# Designing a minibinder for a Streptomyces HEAT repeat protein

This site on a HEAT repeat domain-containing protein from Streptomyces mixes acidic side chains with aromatic and proline-rich patches. A binder has to cover the nonpolar surface without stranding the nearby charges away from water. All structures and outcomes here come from computation, with no affinities measured.

Target: MESAWEELNGSHAGRRRDLCLDAVGDVLETGRLTASEAERAVERLIGIAVCDEDHWVRESALHAVCTASTHYALPYRVVEPLAVGVDAFEPLLLPYVLAILGCTHDQAALPAVERFLQHSSPDVRREAEEAVSELHWSRGSARPTAP

Starting design, a 94-residue minibinder: YRRKSRRRRPFLRLFRVFRYYRFIVRENGADISEEELVDELFDEARKIMEEDAKDMPEDEREDFRKRYKRVVNNSFESLAEELEQYALEKAARE

A model of the two together, with the target as the first chain:
């Protein structure tokens, strides 16, 4: 993990920086980090996704956060910058953002997600629908339908 | 160069399936049969892999299946650890 962060700080090329973030994602994929370590990594990845200008760096950061979501709970407070900045993401990145917001299982994410249910892109609409569905898993007493 | 974004979006379905089973474990705790849960999860993951592989160029399918299987194995290990932890907590109360 630390060597990937150090390499990221030394790189000026988008292609190299996106590979560093993929390496961070590979560590998150193992599920072997503590919850505290993973949360710190996710916070840093979200900052990069919101602030970086390079499409592939942003994509790698978002994908790594999505990967972390299979092993770690991601509270809405951690991913909130994505909701606040949701309009700044291009359509090719929006499915990642919507999936991340849905994985919080927090109703606070609904306003940002619901805006995309009528989006012109079928991929964006589908992910918005899936995110809304996931945000409602905890509503009923019955086992929700598998996605 | 790399074509990461096109091949990585299919994983969003798989990630959601794993989050679903983690949610079910957390809602039901130690009352869930581990074998039954594992069988359901593996079957769902296989179905997603088969569906997504059909839409890929033939020369990309092998690499996709290898990465998909790695993600499945890692996610399953995480779920199995969570189930073991619930079992230990239950035993400690008794």
């Amino acid at each position: 993990m630390e060597s990937a962060w150090e390499e990221l700080n030394g790189s000026h090329a988008g292609r190299r920086r996106d590979l560093c973030l993929d390496a961070v994602g590979d560590v998150l994929e193992t599920g072997r980090l503590t919850a505290s370590e993973a949360e710190r990594a996710v916070e840093r990845l979200i900052g990069i996704a919101v602030c970086d200008e390079d499409h592939w760096v942003r994509e790698s950061a978002l994908h790594a956060v999505c990967t972390a979501s299979t092993h770690y709970a991601l509270p809405y407070r951690v991913v909130e910058p994505l909701a606040v900045g949701v309009d700044a993401f291009e359509p090719l990145l929006l499915p990642y953002v919507l999936a991340i917001l849905g994985c919080t299982h927090d109703q606070a994410a609904l306003p940002a997600v619901e805006r995309f249910l009528q989006h012109s892109s079928p991929d964006v609409r589908r992910e918005a629908e899936e995110a809304v569905s996931e945000l409602h898993w905890s509503r009923g007493s019955a086992r929700p339908t598998a996605p | 160069y790399r074509r990461k974004s096109r091949r990585r979006r299919p994983f969003l379905r798989l990630f959601r399936v794993f989050r679903y089973y983690r949610f079910i474990v957390r809602e039901n705790g130690a009352d869930i049969s581990e074998e039954e849960l594992v069988d359901e999860l593996f079957d769902e993951a296989r179905k997603i892999m088969e569906e997504d592989a059909k839409d890929m160029p033939e020369d990309e399918r092998e690499d996709f299946r290898k990465r998909y299987k790695r993600v499945v194995n890692n996610s399953f290990e995480s779920l199995a650890e969570e189930l073991e932890q619930y079992a230990l907590e239950k035993a400690a109360r008794e």

The binder uses mainly its first helix and the loop before it. Each round modifies the working design, the best so far. Positions always refer to the binder, while named residues belong to the target unless marked otherwise.

## Round 1

Loop position 5, which rests against W56 and E59, goes from S to T. Position 67 in the third helix, which grazes H63, goes from R to V.

Predicted affinity is essentially unchanged, and the starting design stays. The threonine only brushes W56 and Y96, and the valine finds no lasting partner, suggesting that both positions are peripheral.

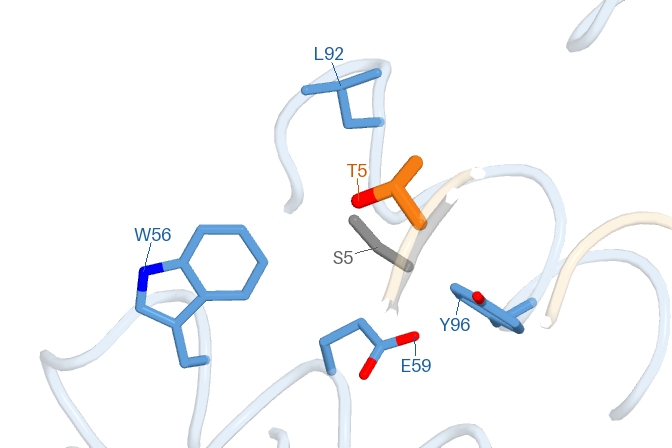
S to T at position 5 near W56, E59 and Y96, with the old side chain gray, the new one orange and target residues blue. Dashes in these pictures mark polar contacts in a single prediction; the text goes by what most predictions agree on, which may be fewer bonds.

## Round 2

The swap is F to I at position 18 in the first helix, where phenylalanine makes only glancing contact with T70.

Predicted binding is stronger, and this becomes the working design. Isoleucine packs against T70, and the binder's F23 gains contact with H105. The smaller, branched side chain probably fits better beside the threonine.

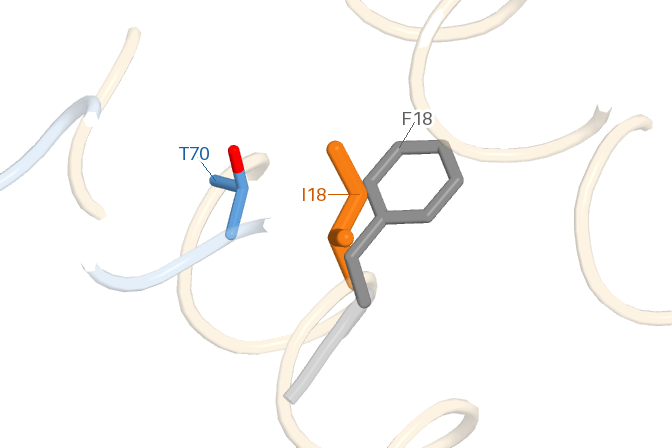
F to I at position 18, with T70.

## Round 3

R to Y at loop position 8 replaces salt bridges to D22 and E59 and contacts with S60 and H63. R to V at position 9, where the first helix begins, replaces a residue that bridges to D123 and lies against P95 and Y96.

The predicted effect is neutral, and neither swap is kept. Tyrosine hydrogen-bonds to D22 and packs against E59, H63 and Y96, and both new residues hydrogen-bond to Y96 through their backbones. These contacts may offset the lost salt bridges.

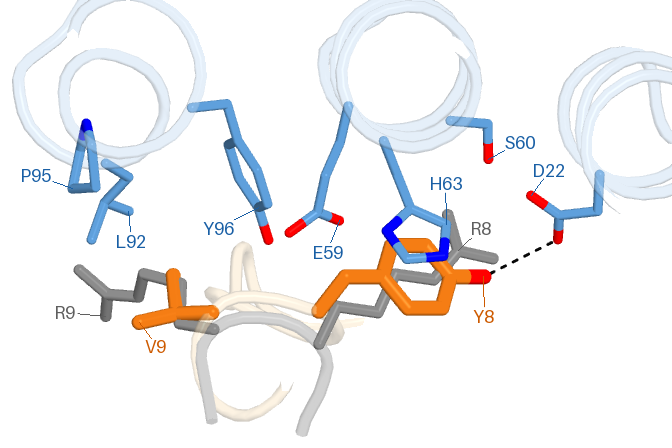
R to Y at position 8 and R to V at position 9, with D22, E59, H63 and Y96.

## Round 4

Y to F at position 20 removes the hydroxyl from a residue that lies across W137 and P144 through P147, hydrogen-bonding to R143 and the P144 backbone. R to Y at position 22 replaces contacts with H71 and the T70 backbone.

The variant underperforms badly in silico and is dropped. It yields no reliable pose. The missing hydroxyl or the new ring could be responsible.

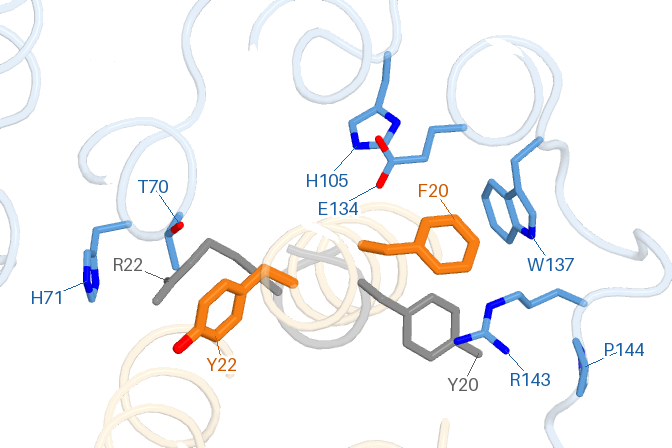
Y to F at position 20 and R to Y at position 22, with T70, H71, W137, R143 and P144.

## Round 5

Position 19, in the first helix, goes from R to Q. The arginine hydrogen-bonds to S69, touches C103 and forms a salt bridge with E134.

Predicted affinity is much lower, so arginine stays. Glutamine still meets S69 and C103 but loses E134, which suggests that this position needs arginine's charge, reach or both.

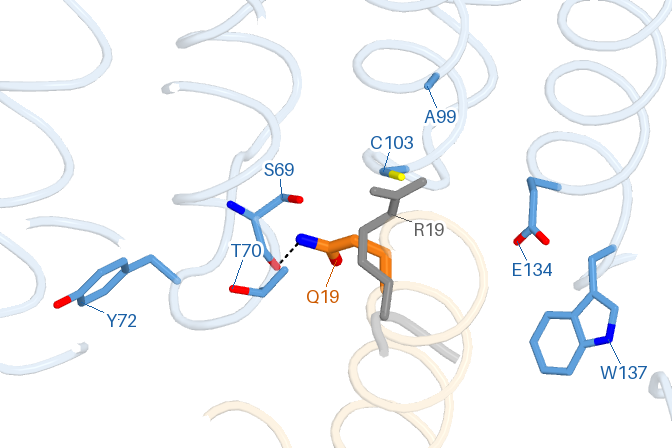
R to Q at position 19, with S69, C103 and E134.

## Round 6

Positions 8 and 16 both go from R to K. The first arginine pairs with D22 and E59; the second pairs with E127 and E134 and lies against E130, W137 and P147.

This variant is predicted to bind more tightly and becomes the working design. Lysine 8 keeps the D22 bridge and adds packing against Y96, while lysine 16 pairs with E127 and E130. The binder's R6 also gains a bridge to D26. The slimmer cations may settle better among these acids, though neither swap can be credited alone.

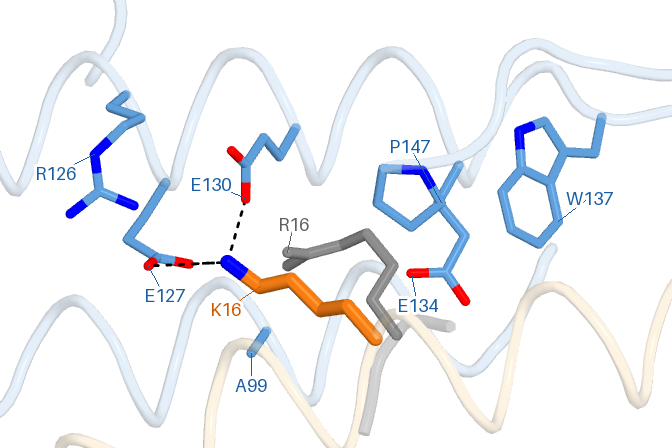
R to K at position 16, with E127, E130, E134 and P147.

## Round 7

R to H at position 9 replaces a residue contacting P95, Y96 and D123. K to L at position 16 removes the charge paired with E127 and E130.

The predicted effect is negative, and both are discarded. The pose shifts, with histidine hydrogen-bonding to the L92 backbone and leucine lying against E130, E134, W137 and P144. Leaving these acids without their former partners may contribute.

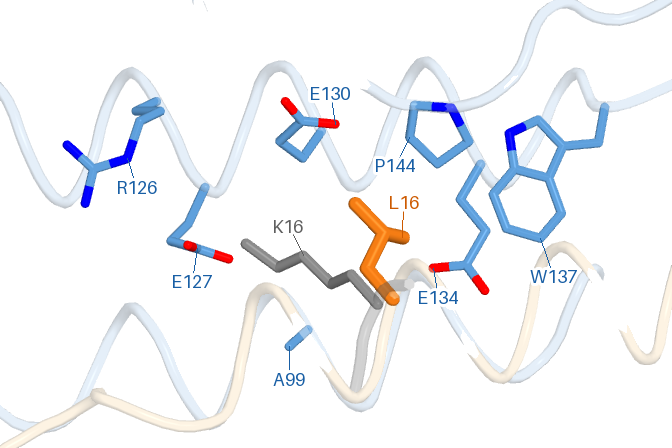
K to L at position 16, with E127, E130, E134 and W137.

## Round 8

K to F at position 8 replaces the lysine that bridges to D22 and packs against E59, S60, H63 and Y96. It comes with A to K at position 87, in the third helix away from the interface.

Predicted binding is far weaker, and the working design stands. Phenylalanine retains only H63, and the new lysine reaches nothing. Losing D22 is a plausible cause, although the contacts do not explain the size of the drop.

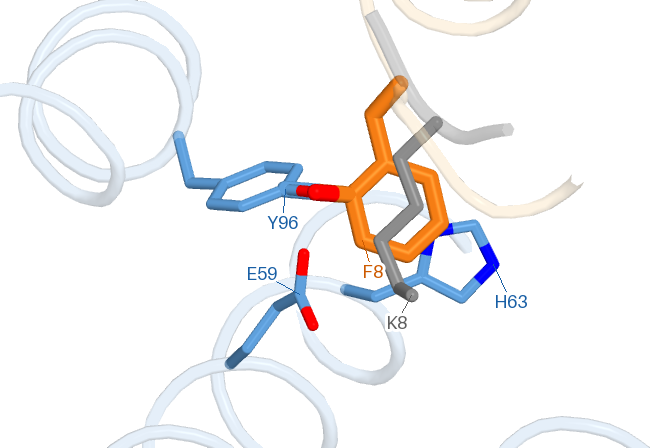
K to F at position 8, with E59, H63 and Y96 and the old binder laid onto the new pose.

## Round 9

K to F at position 8, replacing the partner of D22, is now combined with Y to S at position 1, which has no stable target contact.

This pair underperforms in silico and is set aside. The ring meets H63 and Y96 but offers D22 nothing, and serine stays clear of the target. Position 8 is the likelier cause.

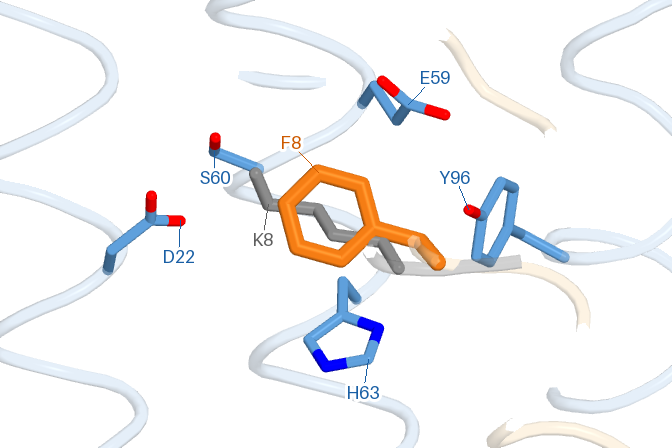
K to F at position 8, with D22, H63 and Y96.

## Round 10

R to H at position 9 is made alone. Besides contacting P95, Y96 and D123, the arginine sits near the like-charged R126.

Predicted affinity is lower, so the swap is rejected. Histidine contacts L92, P95 and Y96 but loses D123, and the binder's R6 and K8 lose their salt bridges. Since valine was tolerated in round 3, albeit with another swap, disturbance of the neighboring loop may matter more than the missing charge.

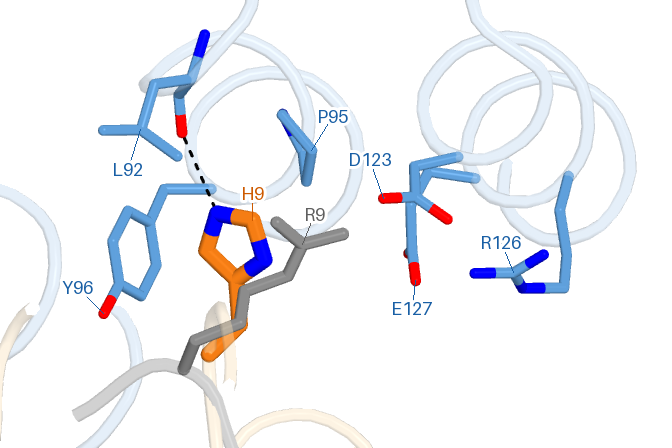
R to H at position 9, with L92, P95, Y96 and D123.

## Round 11

K to L at position 16 replaces the partner of E127 and E130. I to M at position 24 replaces a branched residue resting on R143 and P144.

The predicted effect is strongly negative, and neither is adopted. No dependable pose emerges. Both variants with leucine at 16 have now lost ground, hinting that the acids favor a cation, but each includes another swap.

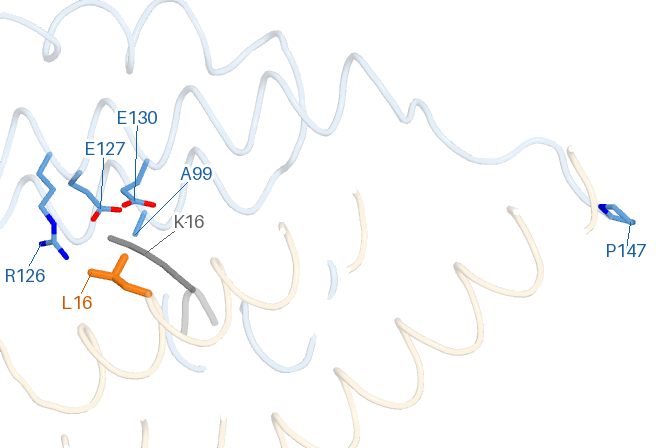
K to L at position 16, with E127, E130 and P147.

## Round 12

E to D at position 44 shortens a second-helix residue with no regular target contact. S to A at position 75 replaces one that skims T70 and H71.

Predicted binding holds level, and the working design remains. Aspartate bridges to R143 and touches T145, while alanine grazes H71. The new bridge may add little because the binder's E40 already pairs with R143.

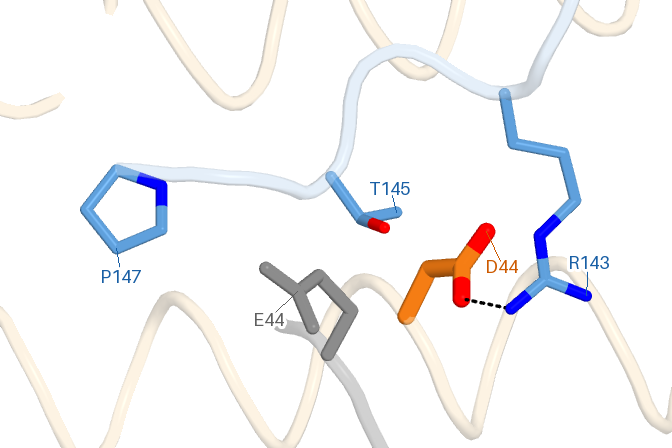
E to D at position 44, with R143 and T145.

## Round 13

K to F at position 8 is made by itself, again replacing the lysine paired with D22.

The design is predicted to bind more weakly, so lysine stays. The ring packs against E59, H63 and Y96, but the D22 bridge disappears, as do two binder bridges to D26. Arginine, lysine and tyrosine each gave D22 a polar partner, which is probably what phenylalanine lacks.

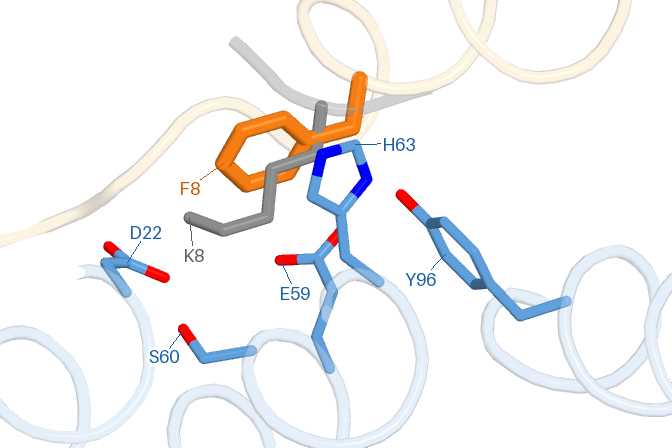
K to F at position 8, with D22, E59, H63 and Y96.

## Round 14

R to E at position 19 reverses the charge paired with E134. Y to I at position 20 removes the ring covering W137 and P144 through P147.

Predicted affinity is far lower, and both are dropped. The model finds no convincing pose. Repulsion from E134 would fit round 5, though losing the tyrosine could also contribute.

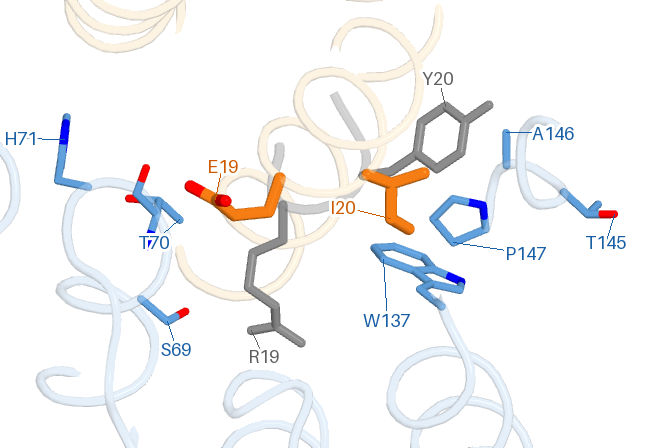
R to E at position 19 and Y to I at position 20, with S69, W137 and P147 and the variant laid onto the earlier pose.

## Round 15

K to R at position 16 restores the original residue beside E127 and E130. F to P at position 23 replaces a ring lying against W137, S138 and P144.

Predicted binding is weaker, and the pair is not kept. Arginine resumes its bridges to E127 and E134, while proline loses touch with the target and may distort the helix. The reversion could share the blame.

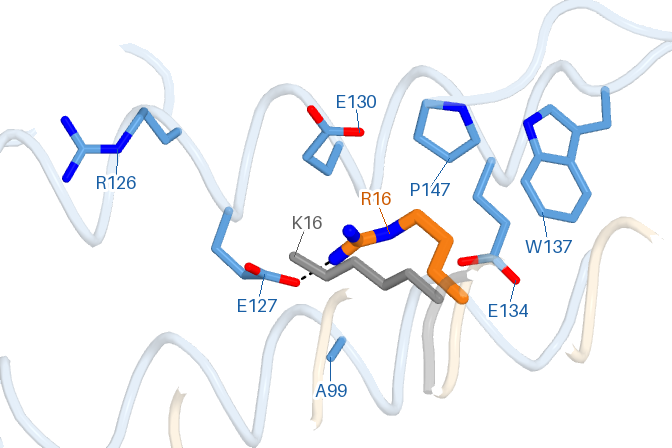
K to R at position 16, with E127, E130, E134 and W137.

## Round 16

The swap is S to T at loop position 5, where serine now just brushes D18.

Predicted affinity is about the same, and serine stays. Threonine hydrogen-bonds to the target's R16, but a bond at the probably exposed rim may gain little over one with water.

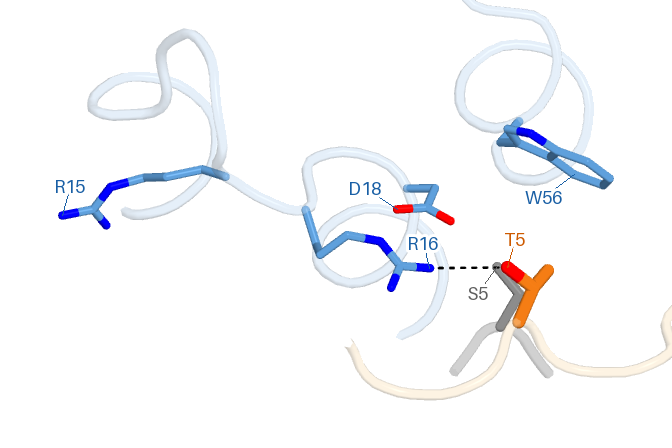
S to T at position 5, with the target's R16 and D18.

## What the predictions favor

The best design is that of round 6, which outperforms the start in silico and has a confidently modelled interface. It carries F to I at position 18 and R to K at positions 8 and 16.

Final design: YRRKSRRKRPFLRLFKVIRYYRFIVRENGADISEEELVDELFDEARKIMEEDAKDMPEDEREDFRKRYKRVVNNSFESLAEELEQYALEKAARE

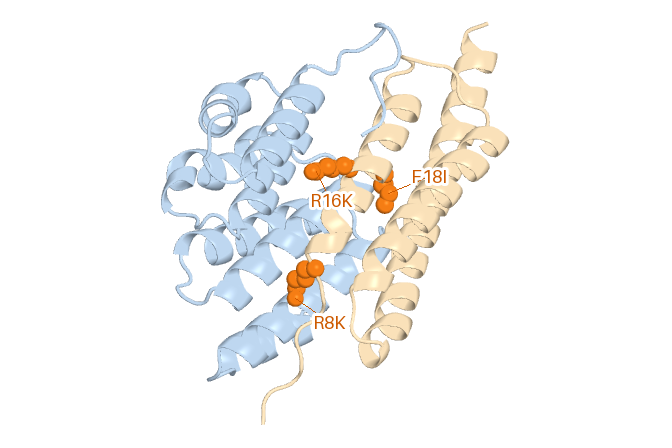
The final complex, with the target pale blue, the binder pale orange and the changed side chains as orange spheres.

The predictions favor cations facing the target's acids: arginine at 19 for E134, and lysines at 8 for D22 and at 16 for E127 and E130. Between them, isoleucine at 18 suits T70, and the binder's L12 and F15, never varied, cover the surface around C66.

The binder's Y20, F23 and I24 cover W137 and the P144 region. Every variant altering them lowers predicted affinity, though always alongside another swap. Extra polar contacts at positions 5 and 44 bring no evident gain.

The predictions argue against glutamine at 19, phenylalanine at 8 and histidine at 9, and, less conclusively, against glutamate at 19, leucine at 16 and proline at 23.